Client: The target is a bacteriophage T5 Orf172 DNA-binding domain-containing protein from Enterobacterales, possibly just one domain of it: MRKKKIDRGGRIYVATDGVKVKVGMSARGKCLGRFTELKKEFGFSVIESFVTERRFDYRLIEKMTHKKLESHWLHNEFFSVPFSDAVNAVIESISDLDSGNFSGSVYQNINRGRYLF

The starting design is a 69-residue minibinder: QSTGERIIERMKETNPEEAEYVEPEYGLIEAYEDLIELVEEGYIDLPEGYTEADLEQVKRELEALIANQ

Computed backbone of the complex, before any changes:
């Protein structure tokens, strides 16, 4: 009998070094390991962070949040916005999904990579 | 070798498919966070010979790792 895979969803994080913010996601832990990597890879020393509970739709939330912030994009999922604005964008993306303020076909096709909205 | 590391190594020996969920790819903080969560939420059991007291020790080791960042 094939062993069942464990799927716990993942978390969205917002992290700031006081200058810029990173919006990302992780299925691993509570994202503290991701903050260690940000310092190692980018010299990005996190001074404040926001981390969501686990959700199965976390990849879609990240994409929606990046879309909301795209006009402030710097590089590599970093954005030139206040920390609170990035946190609000995550919360708004979650609210949009929970209330159904999106098309179901957009949700399905984001998972397949065919829709741009 | 720390208690968390011994547990993960034992899992690799006895339950390799479960050990994938606690892989220390990005270091021990994520691995320990996943181990604690998976055991406490009932997704996996600790390997034979390890107890809840060992899991509490892993929590203390995690706190120390975080403090040393």
């Amino acid at each position: 009998m094939r062993k069942k895979k464990i799927d716990r969803g993942g978390r969205i994080y917002v992290a700031t070094d006081g200058v810029k913010v990173k919006v990302g996601m992780s299925a691993r832990g509570k994202c503290l390991g991701r903050f260690t990597e940000l310092k190692k890879e980018f010299g990005f020393s996190v001074i404040e962070s926001f981390v969501t509970e686990r959700r199965f739709d976390y990849r879609l939330i990240e994409k929606m949040t990046h879309k909301k912030l795209e006009s402030h994009w710097l590089h590599n999922e970093f954005f030139s916005v206040p920390f609170s604005d990035a946190v609000n964008a995550v919360i708004e993306s979650i609210s949009d999904l929970d209330s159904g303020n999106f098309s179901g076909s957009v949700y399905q096709n984001i998972n397949r990579g065919r829709y741009l909205f | 070798q720390s208690t968390g590391e011994r547990i993960i190594e034992r899992m690799k020996e006895t339950n390799p498919e479960e050990a994938e969920y606690v892989e220390p790819e990005y270091g021990l903080i994520e691995a320990y966070e996943d181990l604690i969560e998976l055991v406490e939420e009932g997704y996996i059991d600790l390997p034979e010979g390890y107890t809840e007291a060992d899991l509490e020790q892993v929590k203390r080791e995690l706190e120390a790792l975080i403090a040393n960042q």

How does it sit?

Consultant: Mainly through helix 3. Binder Glu30, Glu33 and Asp34 lie along target residues Arg28 to Gly33, where a loop enters a helix. Binder Asp34 and Glu37 form salt bridges with target arginines, while binder Tyr21, Leu38 and Tyr43 gather around target Ile6. All structures and binding changes here are predictions, not measurements.

Client: The first trial is Tyr26Glu/Glu33Gln. Loop residue Tyr26 touches target Glu37, while Glu33 meets target Gly29, Lys30 and Leu32. What happens?

Consultant: It ranks far worse, with no reliable pose. Losing a ring or an interface charge could be responsible.

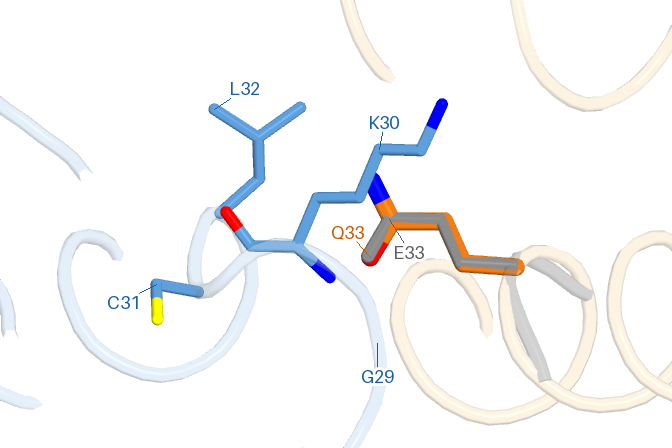
Glu33Gln is overlaid on the earlier pose near target Gly29 to Leu32, with the old side chain gray, the new orange and the target blue. The close-ups each come from a single predicted structure, whose polar contacts are dashed; the discussion ignores those that don't recur across predictions.

Client: What about Glu23Pro/Tyr26Asp? The loop backbone at Glu23 hydrogen-bonds to target Arg28, and Tyr26 rests against target Glu37.

Consultant: Computed binding goes down sharply, and no dependable placement emerges. Proline may distort the loop, or aspartate may repel target Glu37.

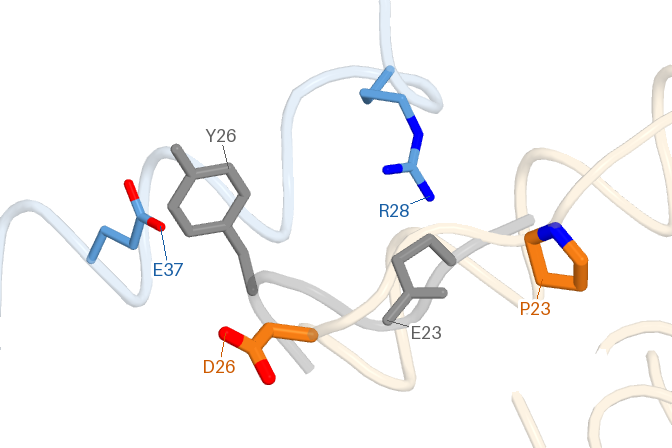
Glu23Pro/Tyr26Asp is overlaid on the earlier pose beside target Arg28 and Glu37.

Client: And Glu33Asp, shortening the acid that bonds to the backbone of target Lys30?

Consultant: It ranks about the same and is not kept. Asp33 adds a bond to the target's Leu32 backbone, but binder Asp34 loses salt bridges to target Arg8 and Arg54, perhaps offsetting that.

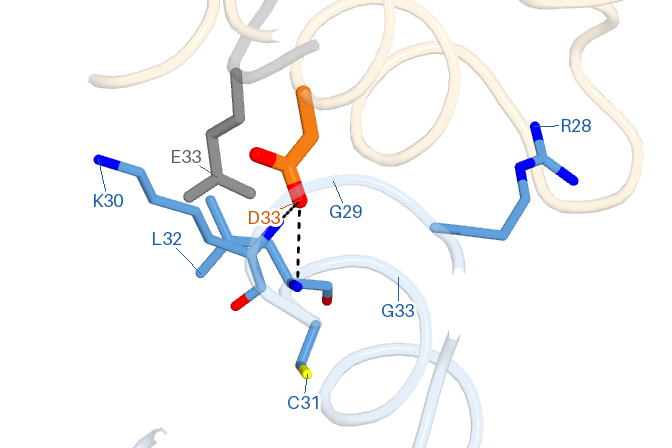
Glu33Asp appears with target Arg28 to Gly33.

Client: Next is Tyr21Phe/Glu33Gln. Tyr21, in helix 2, bonds to the target backbone at Ile6, as Glu33 does at Lys30.

Consultant: The pair is predicted to be very damaging, leaving the pose uncertain. Phenylalanine lacks the bonding hydroxyl, and both trials containing Glu33Gln fare badly, but neither replacement is isolated.

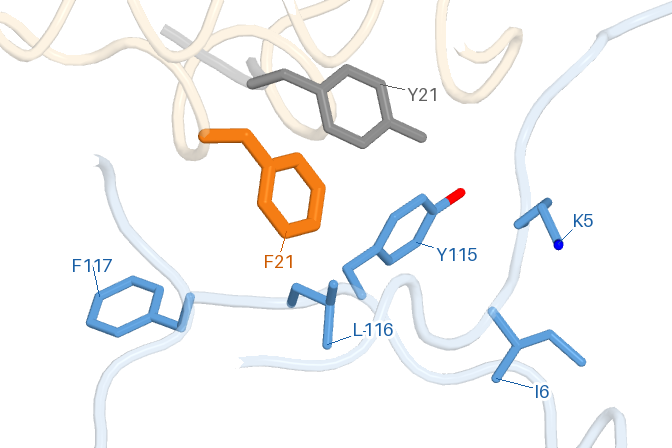
Tyr21Phe appears with target Lys5, Ile6 and Tyr115 to Phe117.

Client: How about Glu30Asp/Glu33Met? Glu30 lies against target Arg28 and Gly33, and Glu33 against target Gly29, Lys30 and Leu32.

Consultant: This ranks far worse, without a trustworthy pose. Methionine is a poor substitute for a carboxylate at backbone amides, though shortening residue 30 may also contribute.

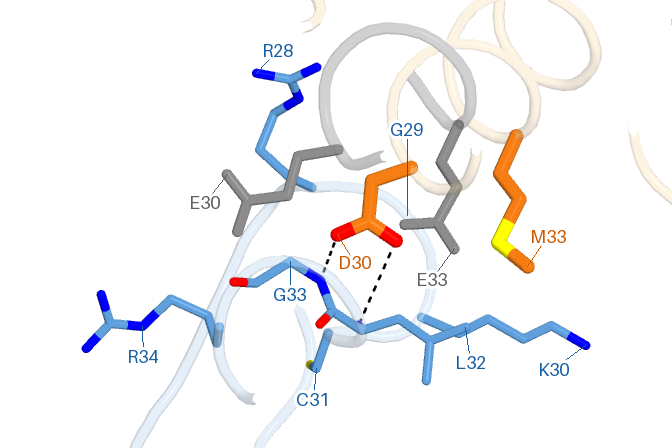
Glu30Asp/Glu33Met is shown with target Arg28 to Arg34.

Client: Then Tyr26Gly/Glu30Tyr changes the ring touching target Glu37 and the acid touching target Arg28 and Gly33.

Consultant: Computed binding goes up, making this the running best. Gly26 only grazes target Arg28. Tyr30 keeps the acid's contacts and hydrogen-bonds to target Glu37 and the Arg34 backbone. The ring probably reaches the target helix better from here, although glycine may also help.

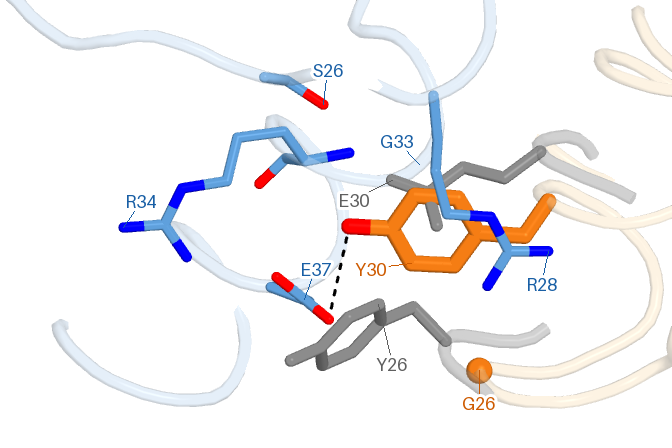
Tyr26Gly/Glu30Tyr is shown with target Arg28, Gly33, Arg34 and Glu37.

Client: On that design, what does Glu23Arg/Asp34Lys do? Both old residues engage target Arg28, Glu23 through its backbone and Asp34 through a salt bridge.

Consultant: It is predicted to be severely harmful, and no credible pose remains. The new positive charges probably repel this arginine-rich surface.

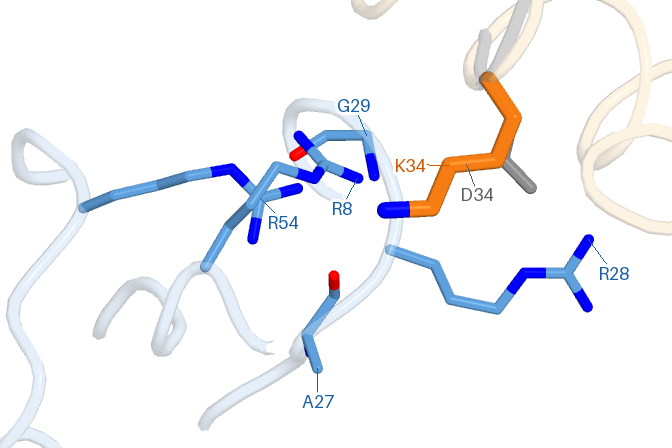
Asp34Lys is overlaid on the earlier pose near target Arg8, Arg28 and Arg54.

Client: Glu33Asp comes up again. Glu33 now bonds to the target backbone from Lys30 through Gly33.

Consultant: It ranks far better and becomes the running best. Asp33 bonds to the target backbone from Lys30 through Leu32 and adds packing against Lys30. Binder Glu37 gains contact with target Gly29 and Lys30, and binder Glu41 pairs with target Arg11. A carboxylate suits the exposed amides at a helix's start, and the shorter one may draw the binder closer. Its benefit apparently depends on Tyr26Gly/Glu30Tyr being present.

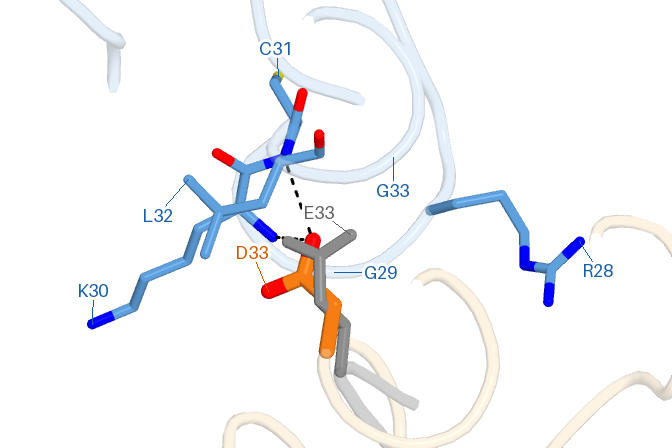
Glu33Asp is drawn beside target Arg28 to Gly33.

Client: What of Glu23Trp/Tyr43Trp? Glu23 now touches target Lys5 and forms a salt bridge with Arg28, while loop residue Tyr43 leans on target Arg8.

Consultant: Computed binding goes down. Trp43 retains its contact, but Trp23 hardly reaches target Arg28, so the lost charge pair is the likelier cause.

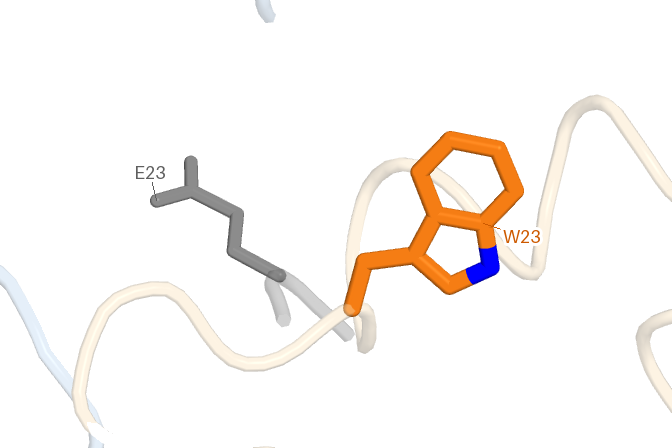
Glu23Trp is shown with the old binder overlaid on the new pose and no target residue near enough to draw.

Client: And Tyr30Gln/Tyr43Gln? Tyr30 bonds to target Arg34 and Glu37, and Tyr43 touches target Arg8.

Consultant: That ranks worse. Gln30 still meets target Arg28 and Gly33 but loses those hydrogen bonds, and Gln43 only brushes target Arg8. Either ring's loss could matter.

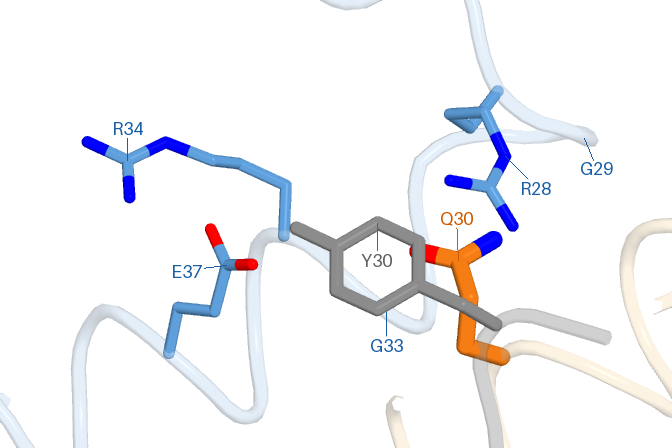
Tyr30Gln appears with target Arg28, Gly33, Arg34 and Glu37.

Client: Ala31Glu changes a helix 3 residue that scarcely contacts target Arg28. How does it fare?

Consultant: It is predicted to be harmless, with no real gain, and is not kept. Glu31 forms no salt bridge, which suggests that a nearby opposite charge also needs suitable geometry.

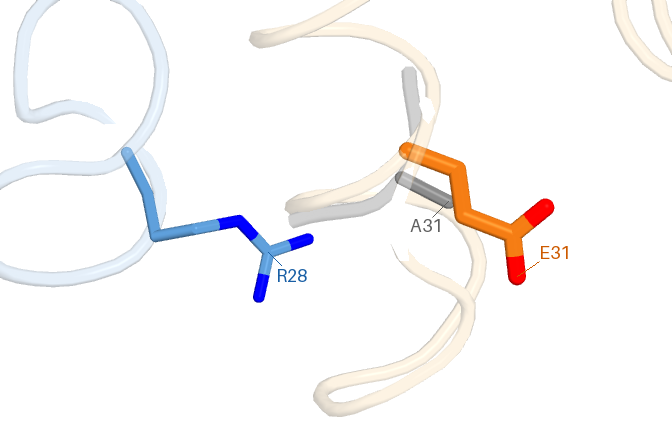
Ala31Glu appears with target Arg28.

Client: Next comes Tyr30Glu/Ile66Leu. Tyr30 reaches target Glu37, and Ile66, in helix 4, sits against target Leu32.

Consultant: Computed binding goes down steeply. Glu30 gains a salt bridge to target Arg28, but loses the tyrosine's hydrogen bonds and puts negative charge near target Glu37. Leu66 nearly loses target Leu32. Repulsion and looser packing may both contribute.

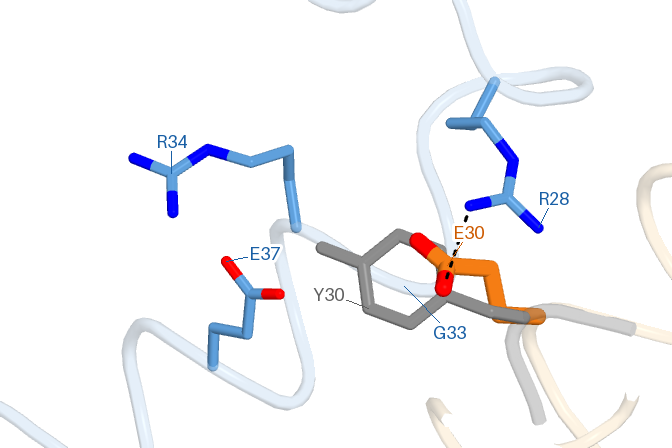
Tyr30Glu is drawn with target Arg28, Gly33, Arg34 and Glu37.

Client: What about Tyr21Val, where the ring rests on target Ile6?

Consultant: The replacement is predicted to be harmful. Val21 makes no lasting target contact, probably because it is too short.

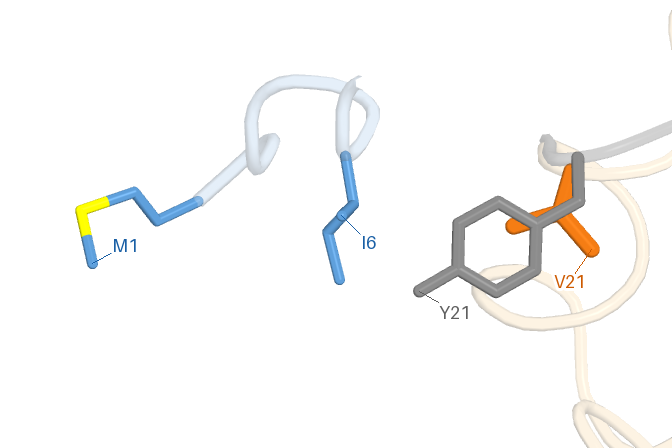
Tyr21Val is shown with target Met1 and Ile6.

Client: And Glu25Tyr/Tyr30Gln? The loop backbone at Glu25 bonds to target Arg28, and Tyr30 to target Arg34 and Glu37.

Consultant: It ranks far worse. All those bonds disappear, as does binder Tyr21's contact with target Ile6. Gln30 again seems a poor stand-in, though Tyr25 may share the blame.

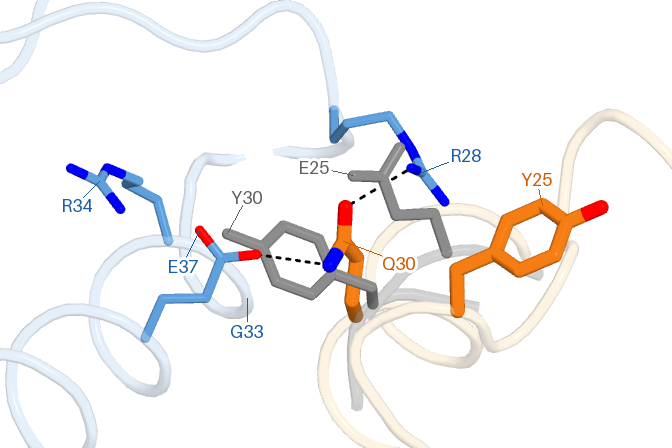
Glu25Tyr/Tyr30Gln appears with target Arg28, Gly33, Arg34 and Glu37.

Client: Glu17Tyr/Tyr30Thr changes a helix 2 residue with no stable target contact, plus the ring spanning target Arg28, Gly33 and Glu37.

Consultant: Together they are predicted to be highly damaging. Tyr17 just skims target Met1, and Thr30 retains only target Arg28. Threonine probably cannot reach the target helix.

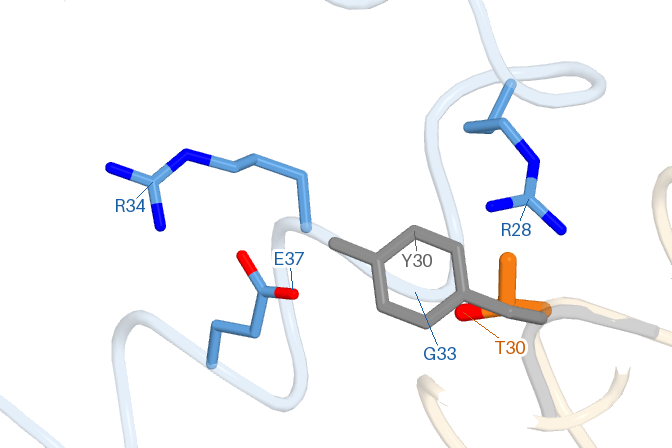
Tyr30Thr is shown with target Arg28, Gly33, Arg34 and Glu37.

Client: How does Glu18Tyr/Glu23Asp do? Glu18, in helix 2, has no persistent target contact, while Glu23 meets target Lys5 and Arg28.

Consultant: It is predicted to be advantageous and becomes the running best. Asp23 keeps the salt bridge and backbone bond to target Arg28, and Tyr18 finds no steady partner. Binder Glu20 gains a backbone-to-backbone bond with target Ile6, and binder Tyr21 reaches target Arg8. This stretch may settle differently, but neither replacement can take the credit alone.

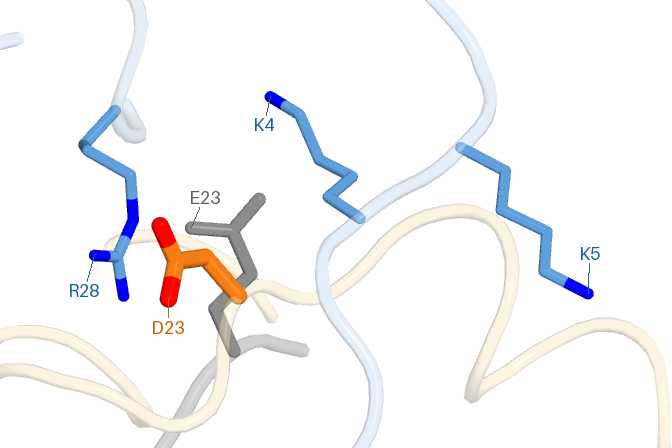
Glu23Asp appears with target Lys4, Lys5 and Arg28.

Client: From there, Tyr21Ala replaces the ring touching target Ile6 and Arg8.

Consultant: Computed binding goes down. Ala21 holds neither contact, suggesting, as valine does, that this position needs reach.

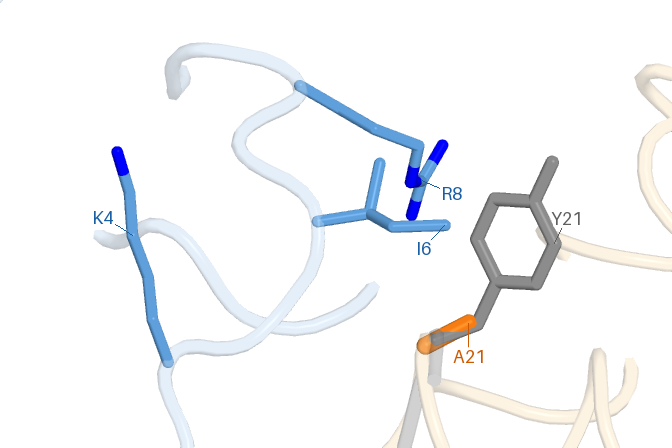
Tyr21Ala is drawn with target Lys4, Ile6 and Arg8.

Client: And Val22Tyr/Gln69Val? Loop residue Val22 has no consistent target contact, while terminal Gln69 touches target Thr36 and bonds to Lys40.

Consultant: The pair is predicted to be tolerated, ranking about the same, and is not kept. Tyr22 stays unengaged, while Val69 meets target Thr36, Lys39 and Lys40. Binder Glu20 loses its bond to target Ile6, so gains and losses may cancel.

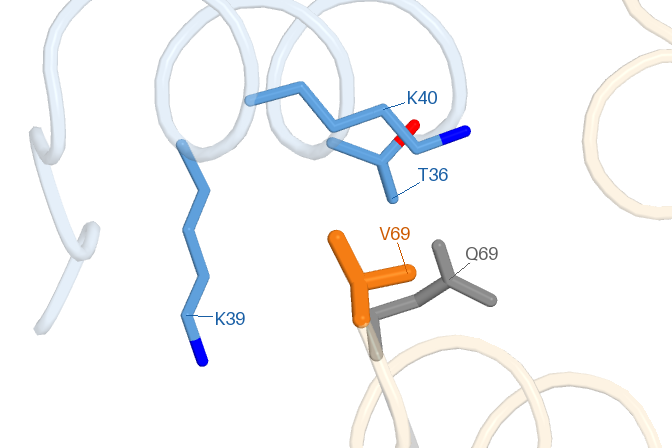
Gln69Val is shown with target Thr36, Lys39 and Lys40.

Client: Which design is best overall?

Consultant: The one carrying Glu18Tyr/Glu23Asp/Tyr26Gly/Glu30Tyr/Glu33Asp, which ranks far better than the start and has a confidently predicted interface: QSTGERIIERMKETNPEYAEYVDPEGGLIYAYDDLIELVEEGYIDLPEGYTEADLEQVKRELEALIANQ

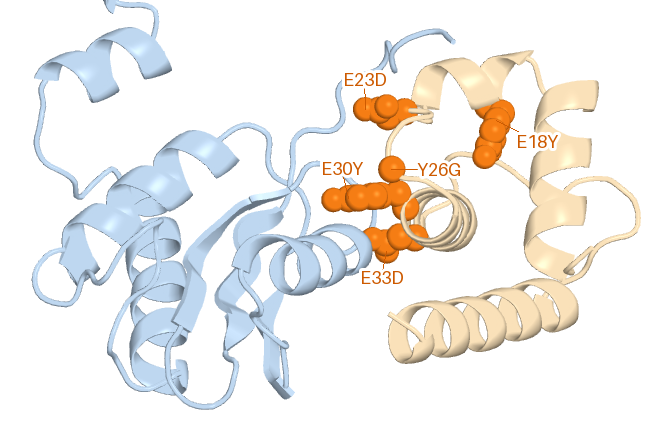
The whole final complex shows the target in pale blue, the binder in pale orange and the changed side chains as orange spheres.

Client: So what does this target want from a binder?

Consultant: The predictions favor well-placed acids. Binder Asp33 meets the backbone where the target helix begins, Asp23 and Asp34 pair with target Arg28, and binder Glu37 pairs with target Arg8, Arg11 and Arg54. They also favor tyrosine at binder position 30, introduced alongside Gly26, to reach target Arg34 and Glu37, and a large side chain such as Tyr21 against target Ile6. Binder Tyr43 and Ile66 add packing on target Arg8 and Leu32, though neither is changed alone.

They disfavor small residues at 21, and combinations that remove Tyr30, take the charge from 33, or turn 23 and 34 positive. Context matters too: aspartate at 33 raises computed binding only once Gly26 and Tyr30 are in place.